Design review of an antibody Fv against S100 calcium binding protein V2

The target was S100 calcium binding protein V2 from Teleostei: MAQFSELEKAINTLVSQFHSASADNGPTLKTEEFKGLLSSELPNLVTGIGSEQGLSEILRKMGVADGEGISFKHFWNLIQSLATTQHSILGGQKGSKCSCILL

The starting Fv, with each chain numbered sequentially, was: VH: QVQLVQSGAEVKKPGASVKVSCKASGYNITYSIIQWVRQAPGQGLEWMGEILVIGNYPEYTENFKDRVTMTRDTSTSTVYMELSSLRSEDTAVYYCARDDLASLRPGGFDVWGQGTLVTVSS VL: DIQMTQSPSSLSASVGDRVTITCGASENIDDFLNWYQQKPGKAPKLLIYGADNLADGVPSRFSGSGSGTDFTLTISSLQPEDFATYYCQNEFGSVSTFGQGTKVEIK

The two are predicted to dock like this:
């Protein structure tokens, strides 16, 4: 049995989820496959993909050109953006009193 | 230190194939995309394609998709690029380069192999 | 494919000069633009990534700017070791493309 850390498992999950979304087992996702992946796996962090304008804006920020498939490195750009946003929200020091629910 | 070390120079005849190796040391090759770029004598850089190592998923540019195969062997920390049906125009230095998945944002190709000269002559 | 056009093709300058190299993209690539330095017989070396981020170990005299279609690499005070060819690279879309290169010669 392989002994992977929780972080290694998370990376493996990202890779496998991306490639499992490809119906033809190719290196890229079609737009509808990608929308399906986001809707099923990232519904709370990625919103606005129901409109063509919203989806187009997300794809462009990921580095996906019009009419091209989505590669894993494009998906990774989205993951980096989401992680950076979460880090800023959670890691920032607030000027007000901290909530002690987890402290 | 982090290195990519490529196999040695090769001389080939037209119609043959060449397989160039790219071995990583100092980091886990599994967590990178390995890029392949070639440079003909006196010319600029031409991107050939990439391989996502962890999933063994190659992607090739249109110009090379019918002649190139990229593979991996994670047990030896090595990726390979094989170019078939060689012709004189394929004479070039072939580079592998790392696109590190662990770096922030698009990080460019931060580590390059030393290059492999492939000469195709009759 | 997105075409990358560098200007000038070559230049000569003196040690201490400020040097600028431009790179134009045939369509909007946001900030998906990298710069490399290549010396004769050597592999390229990453200088700038994401238009304006200095790569590790690169001297601060190098800087990048721009977004969209127009990008600039600047060397604020040219040094003798900066003799090289410089390439811009597009990473937007599925196909990466390089500019044709700019050769910098030191007087």
């Amino acid at each position: 049995m392989a002994q992977f850390s929780e972080l290694e498992k998370a990376i493996n999950t990202l890779v496998s989820q991306f490639h499992s979304a490809s119906a033809d087992n190719g290196p890229t996702l079609k737009t509808e496959e990608f929308k399906g992946l986001l809707s099923s796996e990232l519904p709370n962090l990625v919103t606005g993909i129901g409109s063509e304008q919203g989806l187009s804006e997300i794809l462009r920020k990921m580095g996906v050109a019009d009419g091209e498939g989505i590669s894993f490195k494009h998906f990774w750009n989205l993951i980096q953006s989401l992680a950076t946003t979460q880090h800023s929200i959670l890691g920032g020091q607030k000027g007000s009193k901290c909530s002690c629910i987890l402290l | 230190q982090v290195q990519l070390v490529q196999s040695g120079a090769e001389v080939k005849k037209p119609g043959a194939s060449v397989k160039v190796s790219c071995k990583a040391s100092g980091y886990n090759i599994t967590y990178s995309i390995i890029q392949w770029v070639r440079q003909a004598p006196g010319q600029g850089l031409e991107w050939m394609g990439e391989i996502l190592v962890i999933g063994n998923y190659p992607e090739y540019t249109e110009n090379f998709k019918d002649r190139v195969t990229m593979t991996r062997d994670t047990s030896t920390s090595t990726v390979y690029m094989e170019l078939s049906s060689l012709r004189s125009e394929d004479t070039a230095v072939y580079y592998c380069a790392r696109d590190d998945l662990a770096s922030l944002r698009p990080g460019g190709f931060d580590v390059w192999g030393q290059g492999t000269l492939v000469t195709v002559s009759s | 494919d997105i075409q990358m056009t560098q200007s000038p093709s070559s230049l000569s300058a003196s040690v201490g000069d400020r040097v600028t190299i431009t790179c134009g993209a045939s369509e909007n690539i946001d900030d998906f633009l990298n710069w490399y330095q290549q010396k004769p017989g050597k592999a390229p070396k990453l200088l700038i990534y994401g238009a304006d981020n200095l790569a590790d170990g690169v001297p601060s005299r190098f800087s990048g700017s721009g977004s969209g279609t127009d990008f600039t690499l600047t060397i604020s005070s040219l040094q003798p070791e900066d003799f090289a060819t410089y390439y811009c690279q597009n990473e937007f879309g599925s196909v990466s493309t390089f500019g044709q290169g700019t050769k910098v010669e030191i007087k």

All structures and binding effects described here were computed, and none was measured.

The first design combined heavy-chain L52N and S103H. Leu52 had rested against target His19 and Phe72, while Ser103 only grazed target Trp76 and Gln80. Assessed against the target, the variant showed a predicted loss in affinity, and the starting Fv remained the working design. No reliable pose emerged. Asparagine may have covered the two target rings less well than leucine, although either substitution could have been responsible.

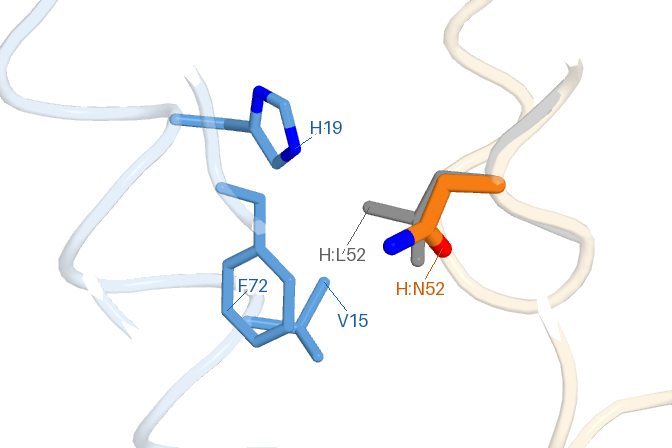
Heavy-chain L52N, laid onto the earlier pose beside target Val15, His19 and Phe72, with the old side chain gray, the new one orange and target residues blue. These views use one predicted model apiece and draw its polar contacts as dashes; a bond that most other predictions lack is treated as absent in the text.

The next design paired heavy-chain P58V with light-chain D30L. Pro58 had brushed target Pro27, and Asp30 had formed a salt bridge with target Arg60. The variant was predicted to bind less avidly than the working design and was dropped. Its placement was uncertain, but leucine cannot pair with arginine's charge, which suggested one cause.

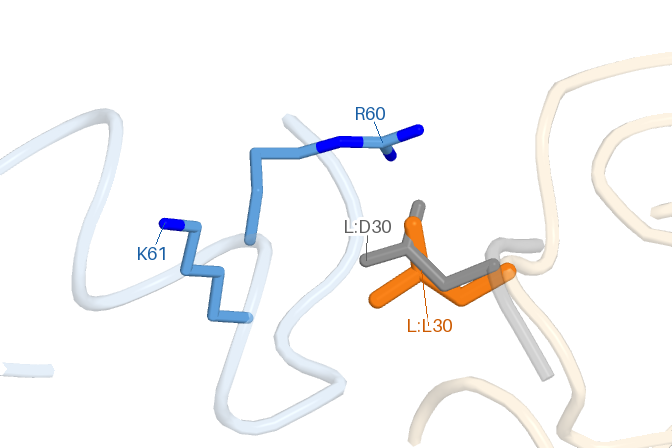
Light-chain D30L beside target Arg60 and Lys61.

Heavy-chain L52E alone replaced the CDR-H2 leucine lying against target His19 and Phe72. Following this substitution, the modelled complex showed improved binding, and the variant became the working design. Glu52 kept both contacts and added a hydrogen bond to His19, probably because it offered a carbon stem for packing as well as a polar tip. Nearby, target Lys73 traded its salt bridge with heavy-chain Glu50 for one with heavy-chain Asp99.

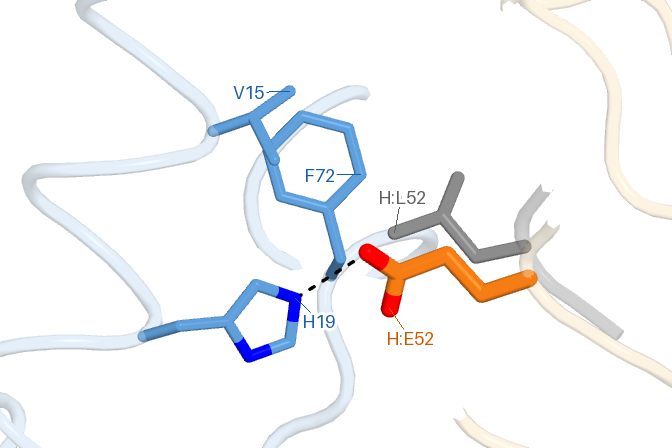
Heavy-chain L52E with target Val15, His19 and Phe72.

Heavy-chain L101F came next, with light-chain D30L. Leu101 had held target Trp76 through packing and a backbone hydrogen bond, and Asp30 had paired with target Arg60. The variant bound worse, by prediction, and was set aside. No dependable structure showed why. The missing charge was again a suspect, as was crowding by the larger ring.

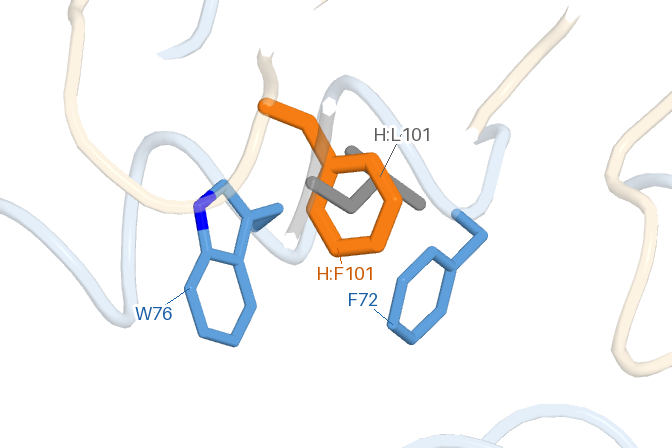
Heavy-chain L101F beside target Phe72 and Trp76.

Heavy-chain Y31K and light-chain S94P altered a tyrosine that touched target Ile11 and a serine that hydrogen-bonded to target Glu68 through both backbone and side chain. So modified, the Fv was expected to bind far less readily and was discarded. Its contacts could not be assigned. Lysine may have suited the nonpolar Ile11 poorly, and proline has neither a hydroxyl nor a backbone NH to offer Glu68.

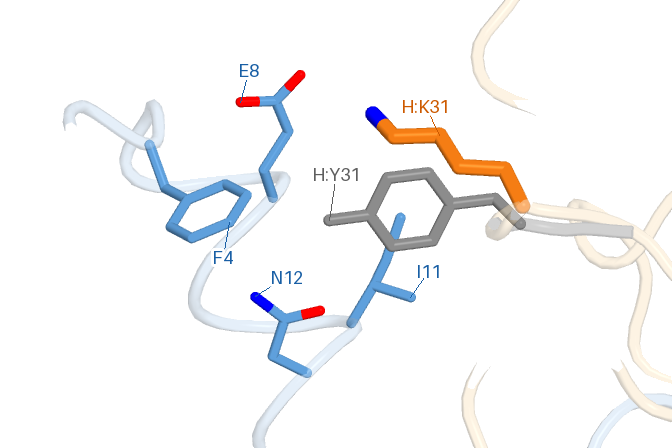
Heavy-chain Y31K, laid onto the earlier pose near target Glu8, Ile11 and Asn12.

Another design joined heavy-chain I54Q to light-chain I29Q. Ile54 had leaned on target Val15, whereas Ile29 had no lasting target contact. The computed result was a large loss in affinity, and neither was kept. With no trustworthy pose, the cause stayed open: polar glutamine could have weakened the hydrophobic contact at Val15, unsettled CDR-L1 from within, or both.

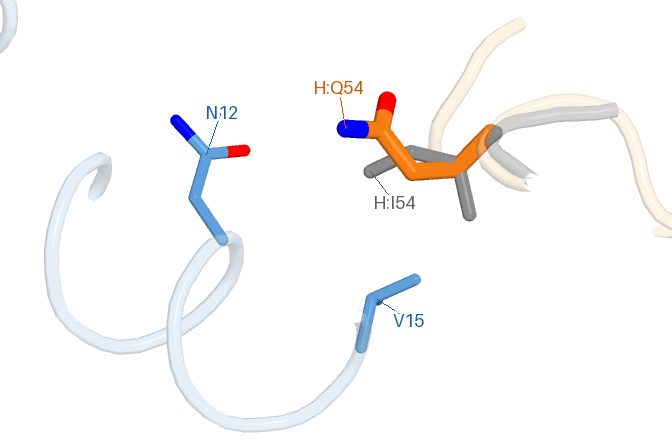
Heavy-chain I54Q near target Asn12 and Val15.

Heavy-chain L104F was tried with light-chain S94V. The Leu104 backbone had hydrogen-bonded to target Gln80, and Ser94 to target Glu68. This variant was predicted to bind about as well as the working design, which stayed in place. Phe104 only skimmed Gln80. Val94 lost the side-chain bond to Glu68 but kept the backbone bond and packed against that residue, suggesting that the serine hydroxyl was dispensable.

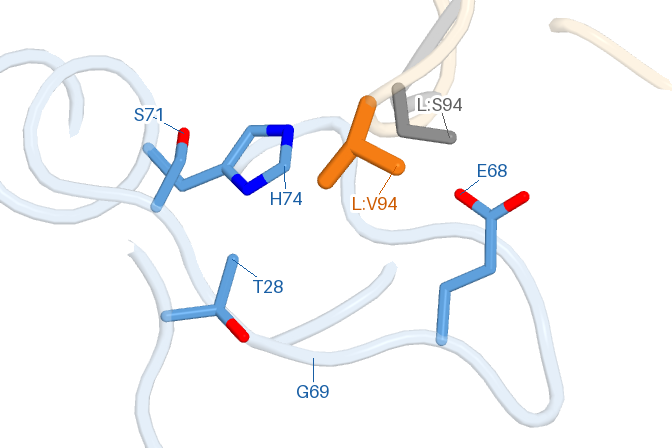
Light-chain S94V with target Glu68, Ser71 and His74.

Heavy-chain D99Q and L104P were then combined with light-chain F32Y and A55E. Asp99 had paired with target Lys73, the Leu104 backbone had bonded to target Gln80, and Phe32 had covered target Lys61, Met62 and Gly63. Ala55 had no regular contact. The modelled complex showed essentially unchanged binding, and the set was not adopted. Gln99 scarcely reached Lys73, and neither Pro104 nor Glu55 engaged the target, but Tyr32 hydrogen-bonded to the target backbone from Lys61 to Gly63. Heavy-chain Glu50 also regained Lys73, so gains and losses may have cancelled.

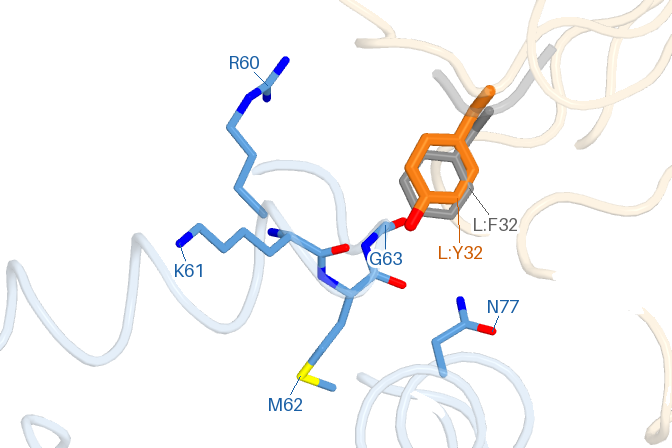
Light-chain F32Y beside target Lys61, Met62 and Gly63.

The following design carried heavy-chain I33Y and L101G with light-chain F32Y and F92Y. Ile33 had touched target Lys73, Leu101 had held target Trp76, and the two phenylalanines had lined the target from Arg60 to Ala65. It bound far worse in the prediction and was abandoned. No clear pose was obtained. Removal of the Leu101 side chain and crowding by the new tyrosines were plausible causes that could not be separated.

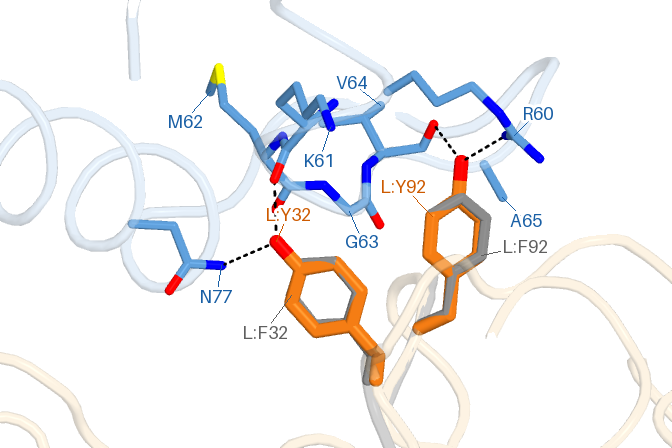
Light-chain F92Y and F32Y along target Arg60 to Ala65.

Heavy-chain D99T and A102L both fell in CDR-H3, where Asp99 had formed a salt bridge with target Lys73 and Ala102 had no consistent partner. With these substitutions, the Fv was expected to bind more readily, and it became the working design. Thr99 let go of Lys73, which also lost light-chain Glu91 but paired with heavy-chain Glu50. Leu102 reached target Leu7. The added hydrophobic contact may have helped while Glu50 compensated for the lost charge.

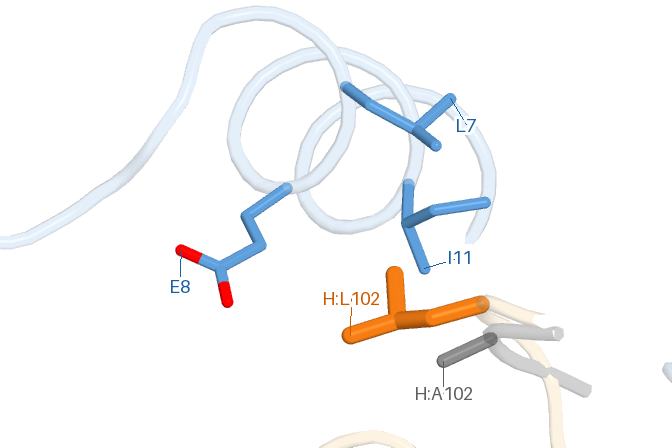
Heavy-chain A102L near target Leu7, Glu8 and Ile11.

Heavy-chain E52M and P106F followed. Glu52 had hydrogen-bonded to target His19 and lain against it and Phe72, while Pro106 had met target Gln80. Evaluation gave a predicted loss in affinity, so the pair was left behind. Met52 touched target Phe72 and Lys73 but no longer His19, and Phe106 settled on target Asn77. Losing the polar tip of Glu52 was a reasonable explanation, though the proline replacement may have contributed.

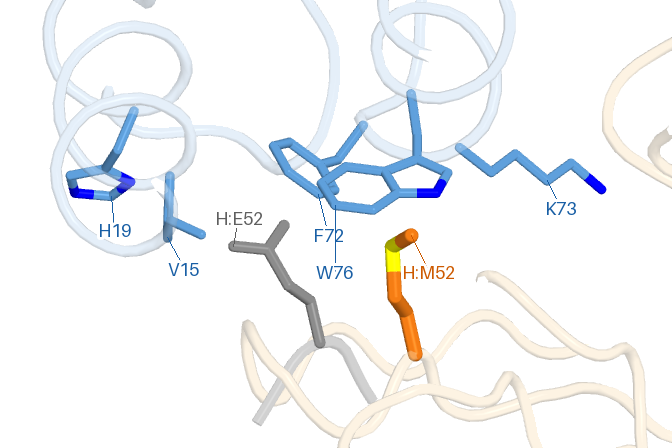
Heavy-chain E52M with target His19, Phe72 and Lys73.

Heavy-chain T99W and R105E changed two CDR-H3 residues that had no persistent target contact. The variant was predicted to bind more avidly than the working design and replaced it. Trp99 lay against target Lys73, which recovered its salt bridge with light-chain Glu91, while Glu105 found no steady partner. An indole ring can shelter the long carbon chain of lysine, which may explain the gain, but the charge reversal could also have mattered.

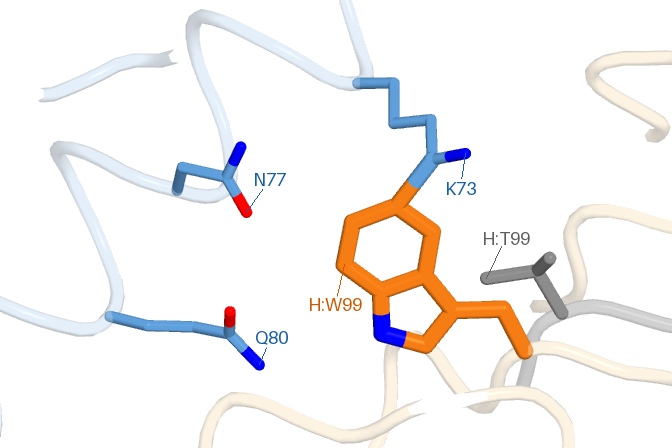
Heavy-chain T99W beside target Lys73, Asn77 and Gln80.

Heavy-chain I29F and G55F likewise replaced residues with no stable hold on the target. Afterward, the complex showed about the same computed binding, and the working design stood. Phe29 made no lasting contact, while Phe55 nestled among target Val15, Phe18, His19, Pro27 and Phe72. The pose shifted and heavy-chain Tyr31 lost target Glu8 and Asn12, possibly offsetting the new packing.

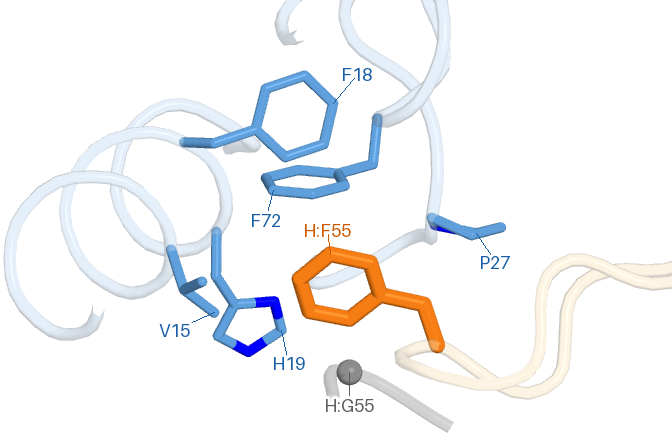
Heavy-chain G55F among target Val15, Phe18, His19, Pro27 and Phe72.

Heavy-chain E105I was combined with light-chain F32I, G93R and S94N. Glu105 had been free of steady contacts, but Phe32 had covered target Lys61 to Gly63, Gly93 had bonded backbone to backbone with target Gly63, and Ser94 had held target Glu68. The variant bound far worse, as modelled, and was dropped. It could not be placed with confidence. Arginine may have obstructed the close backbone approach that glycine allowed, and isoleucine lacked the flat face of Phe32.

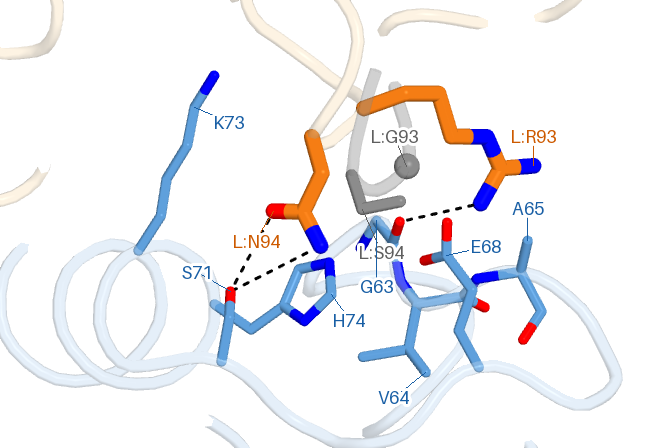
Light-chain G93R and S94N near target Gly63, Val64, Ala65 and Glu68.

Light-chain D30E alone lengthened the acidic side chain that paired with target Arg60 and Lys61. The Fv was expected to bind much as before, and the working design was retained. Glu30 made the same salt bridges, suggesting that these flexible basic residues could accommodate either length.

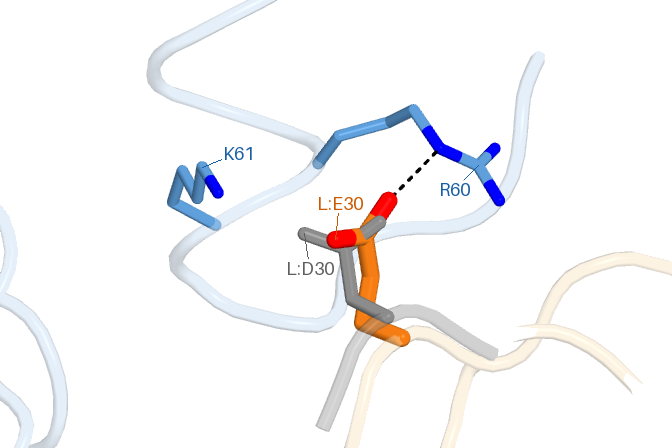
Light-chain D30E beside target Arg60 and Lys61.

Heavy-chain G55F was then made by itself, at the CDR-H2 glycine that lacked a regular target contact. The calculation returned no appreciable change in affinity, and the variant was not taken up. Phe55 met target Val15, Phe18, His19 and Phe72. Heavy-chain Glu52 exchanged its His19 hydrogen bond for bonds to target Ser71 and the backbone of Phe72 and Lys73, while heavy-chain Tyr31 lost packing. The ring apparently redistributed contacts without a net benefit.

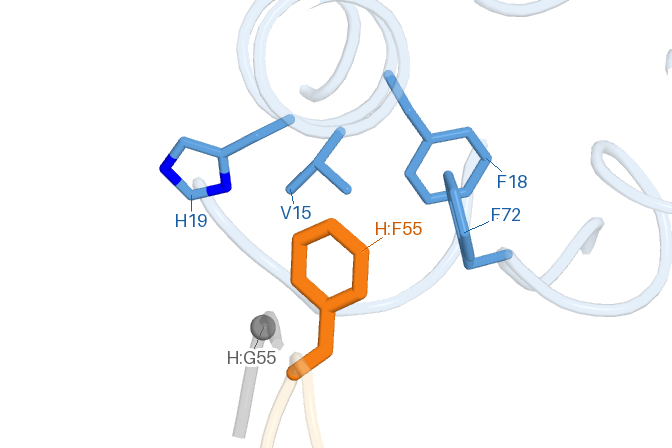
Heavy-chain G55F with target Val15, Phe18, His19 and Phe72.

Heavy-chain Y57H accompanied light-chain D30I. Tyr57 had lain across target His19, Gly26 and Pro27, and Asp30 had bridged to target Arg60 and Lys61. This variant was predicted to bind less avidly than the working design and was set aside. In a shifted pose, His57 touched target Pro27 and Thr28, and Ile30 rested on Arg60 without either salt bridge. The lost charge was a likely cause, consistent with both D30L designs, although none of them isolated it.

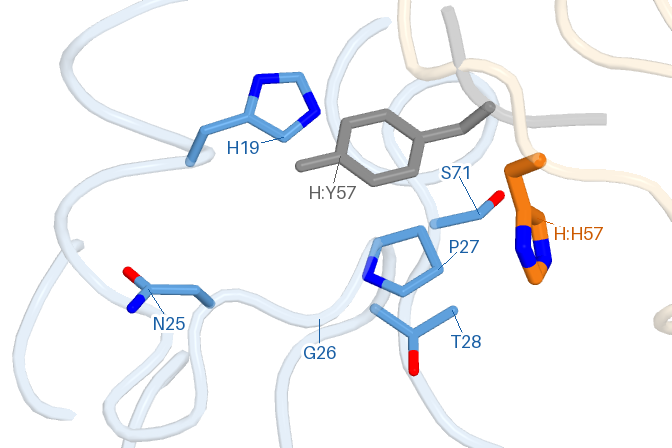
Heavy-chain Y57H near target His19, Gly26, Pro27 and Thr28.

Heavy-chain N28S, G55F and P58V were combined with light-chain D30E. Of the old residues, only Asp30 had engaged the target steadily, at Arg60 and Lys61. Following these substitutions, the modelled complex showed improved binding, and all were kept. Glu30 preserved the salt bridges, and Phe55 sat among target Val15, Phe18, His19, Pro27 and Phe72. The pose shifted, moving heavy-chain Glu52 from His19 to target Ser71 and the Phe72 backbone. Ser28 and Val58 made no regular contact, and G55F and D30E had each been neutral alone, so the contacts did not explain the gain.

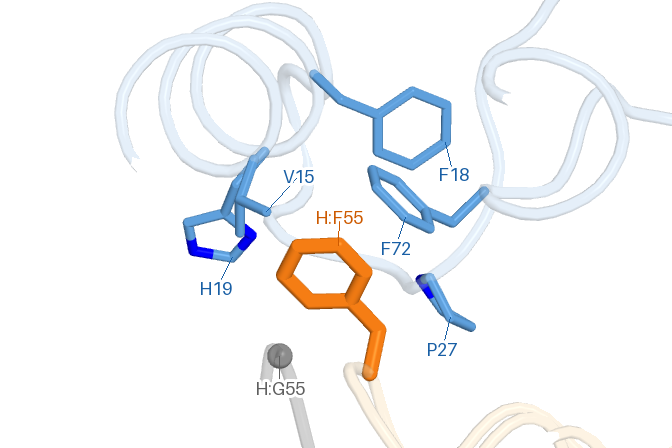
Heavy-chain G55F beside target Val15, Phe18, His19, Pro27 and Phe72.

That design was the best overall, with a confidently modelled interface and far better predicted binding than the start. It carried heavy-chain N28S, L52E, G55F, P58V, D99W, A102L and R105E, together with light-chain D30E.

Its sequence was: VH: QVQLVQSGAEVKKPGASVKVSCKASGYSITYSIIQWVRQAPGQGLEWMGEIEVIFNYVEYTENFKDRVTMTRDTSTSTVYMELSSLRSEDTAVYYCARWDLLSLEPGGFDVWGQGTLVTVSS VL: DIQMTQSPSSLSASVGDRVTITCGASENIEDFLNWYQQKPGKAPKLLIYGADNLADGVPSRFSGSGSGTDFTLTISSLQPEDFATYYCQNEFGSVSTFGQGTKVEIK

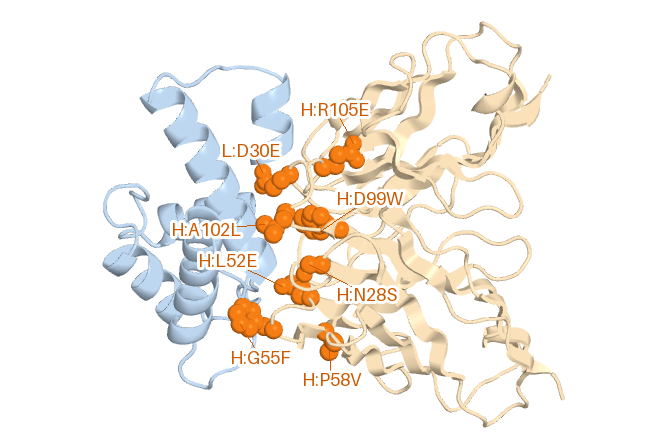
The whole final complex, with the target pale blue, the binder pale orange and side chains that differ from the start as orange spheres.

Taken together, the predictions favored a heavy chain that covered the target's helices with nonpolar and aromatic side chains: Tyr31, Ile54 and Phe55 around target Val15 and Phe72, and Leu101 and Leu102 against target Trp76 in the final pose. Heavy-chain Tyr57 covered the target loop at Pro27. Within this surface they favored glutamate at heavy-chain position 52, able both to pack and to hydrogen-bond, and the only substitution to improve predicted binding alone. Target Lys73 was best accommodated by a nearby acid, heavy-chain Glu50, with packing from heavy-chain Ile33 and Trp99.

On the light chain, the predictions favored an acid of either length at position 30 for target Arg60 and Lys61, aromatic rings at 32 and 92 around target Gly63, glycine at 93, and a residue at 94 whose backbone could bond to target Glu68. They argued against a hydrophobic residue at light-chain 30, a bulky one at 93 or proline at 94, and against lysine at heavy-chain 31, glutamine at 54, or glycine or phenylalanine at 101. Each of those cautions came from designs with several substitutions, so they marked risks whose individual costs remained unknown.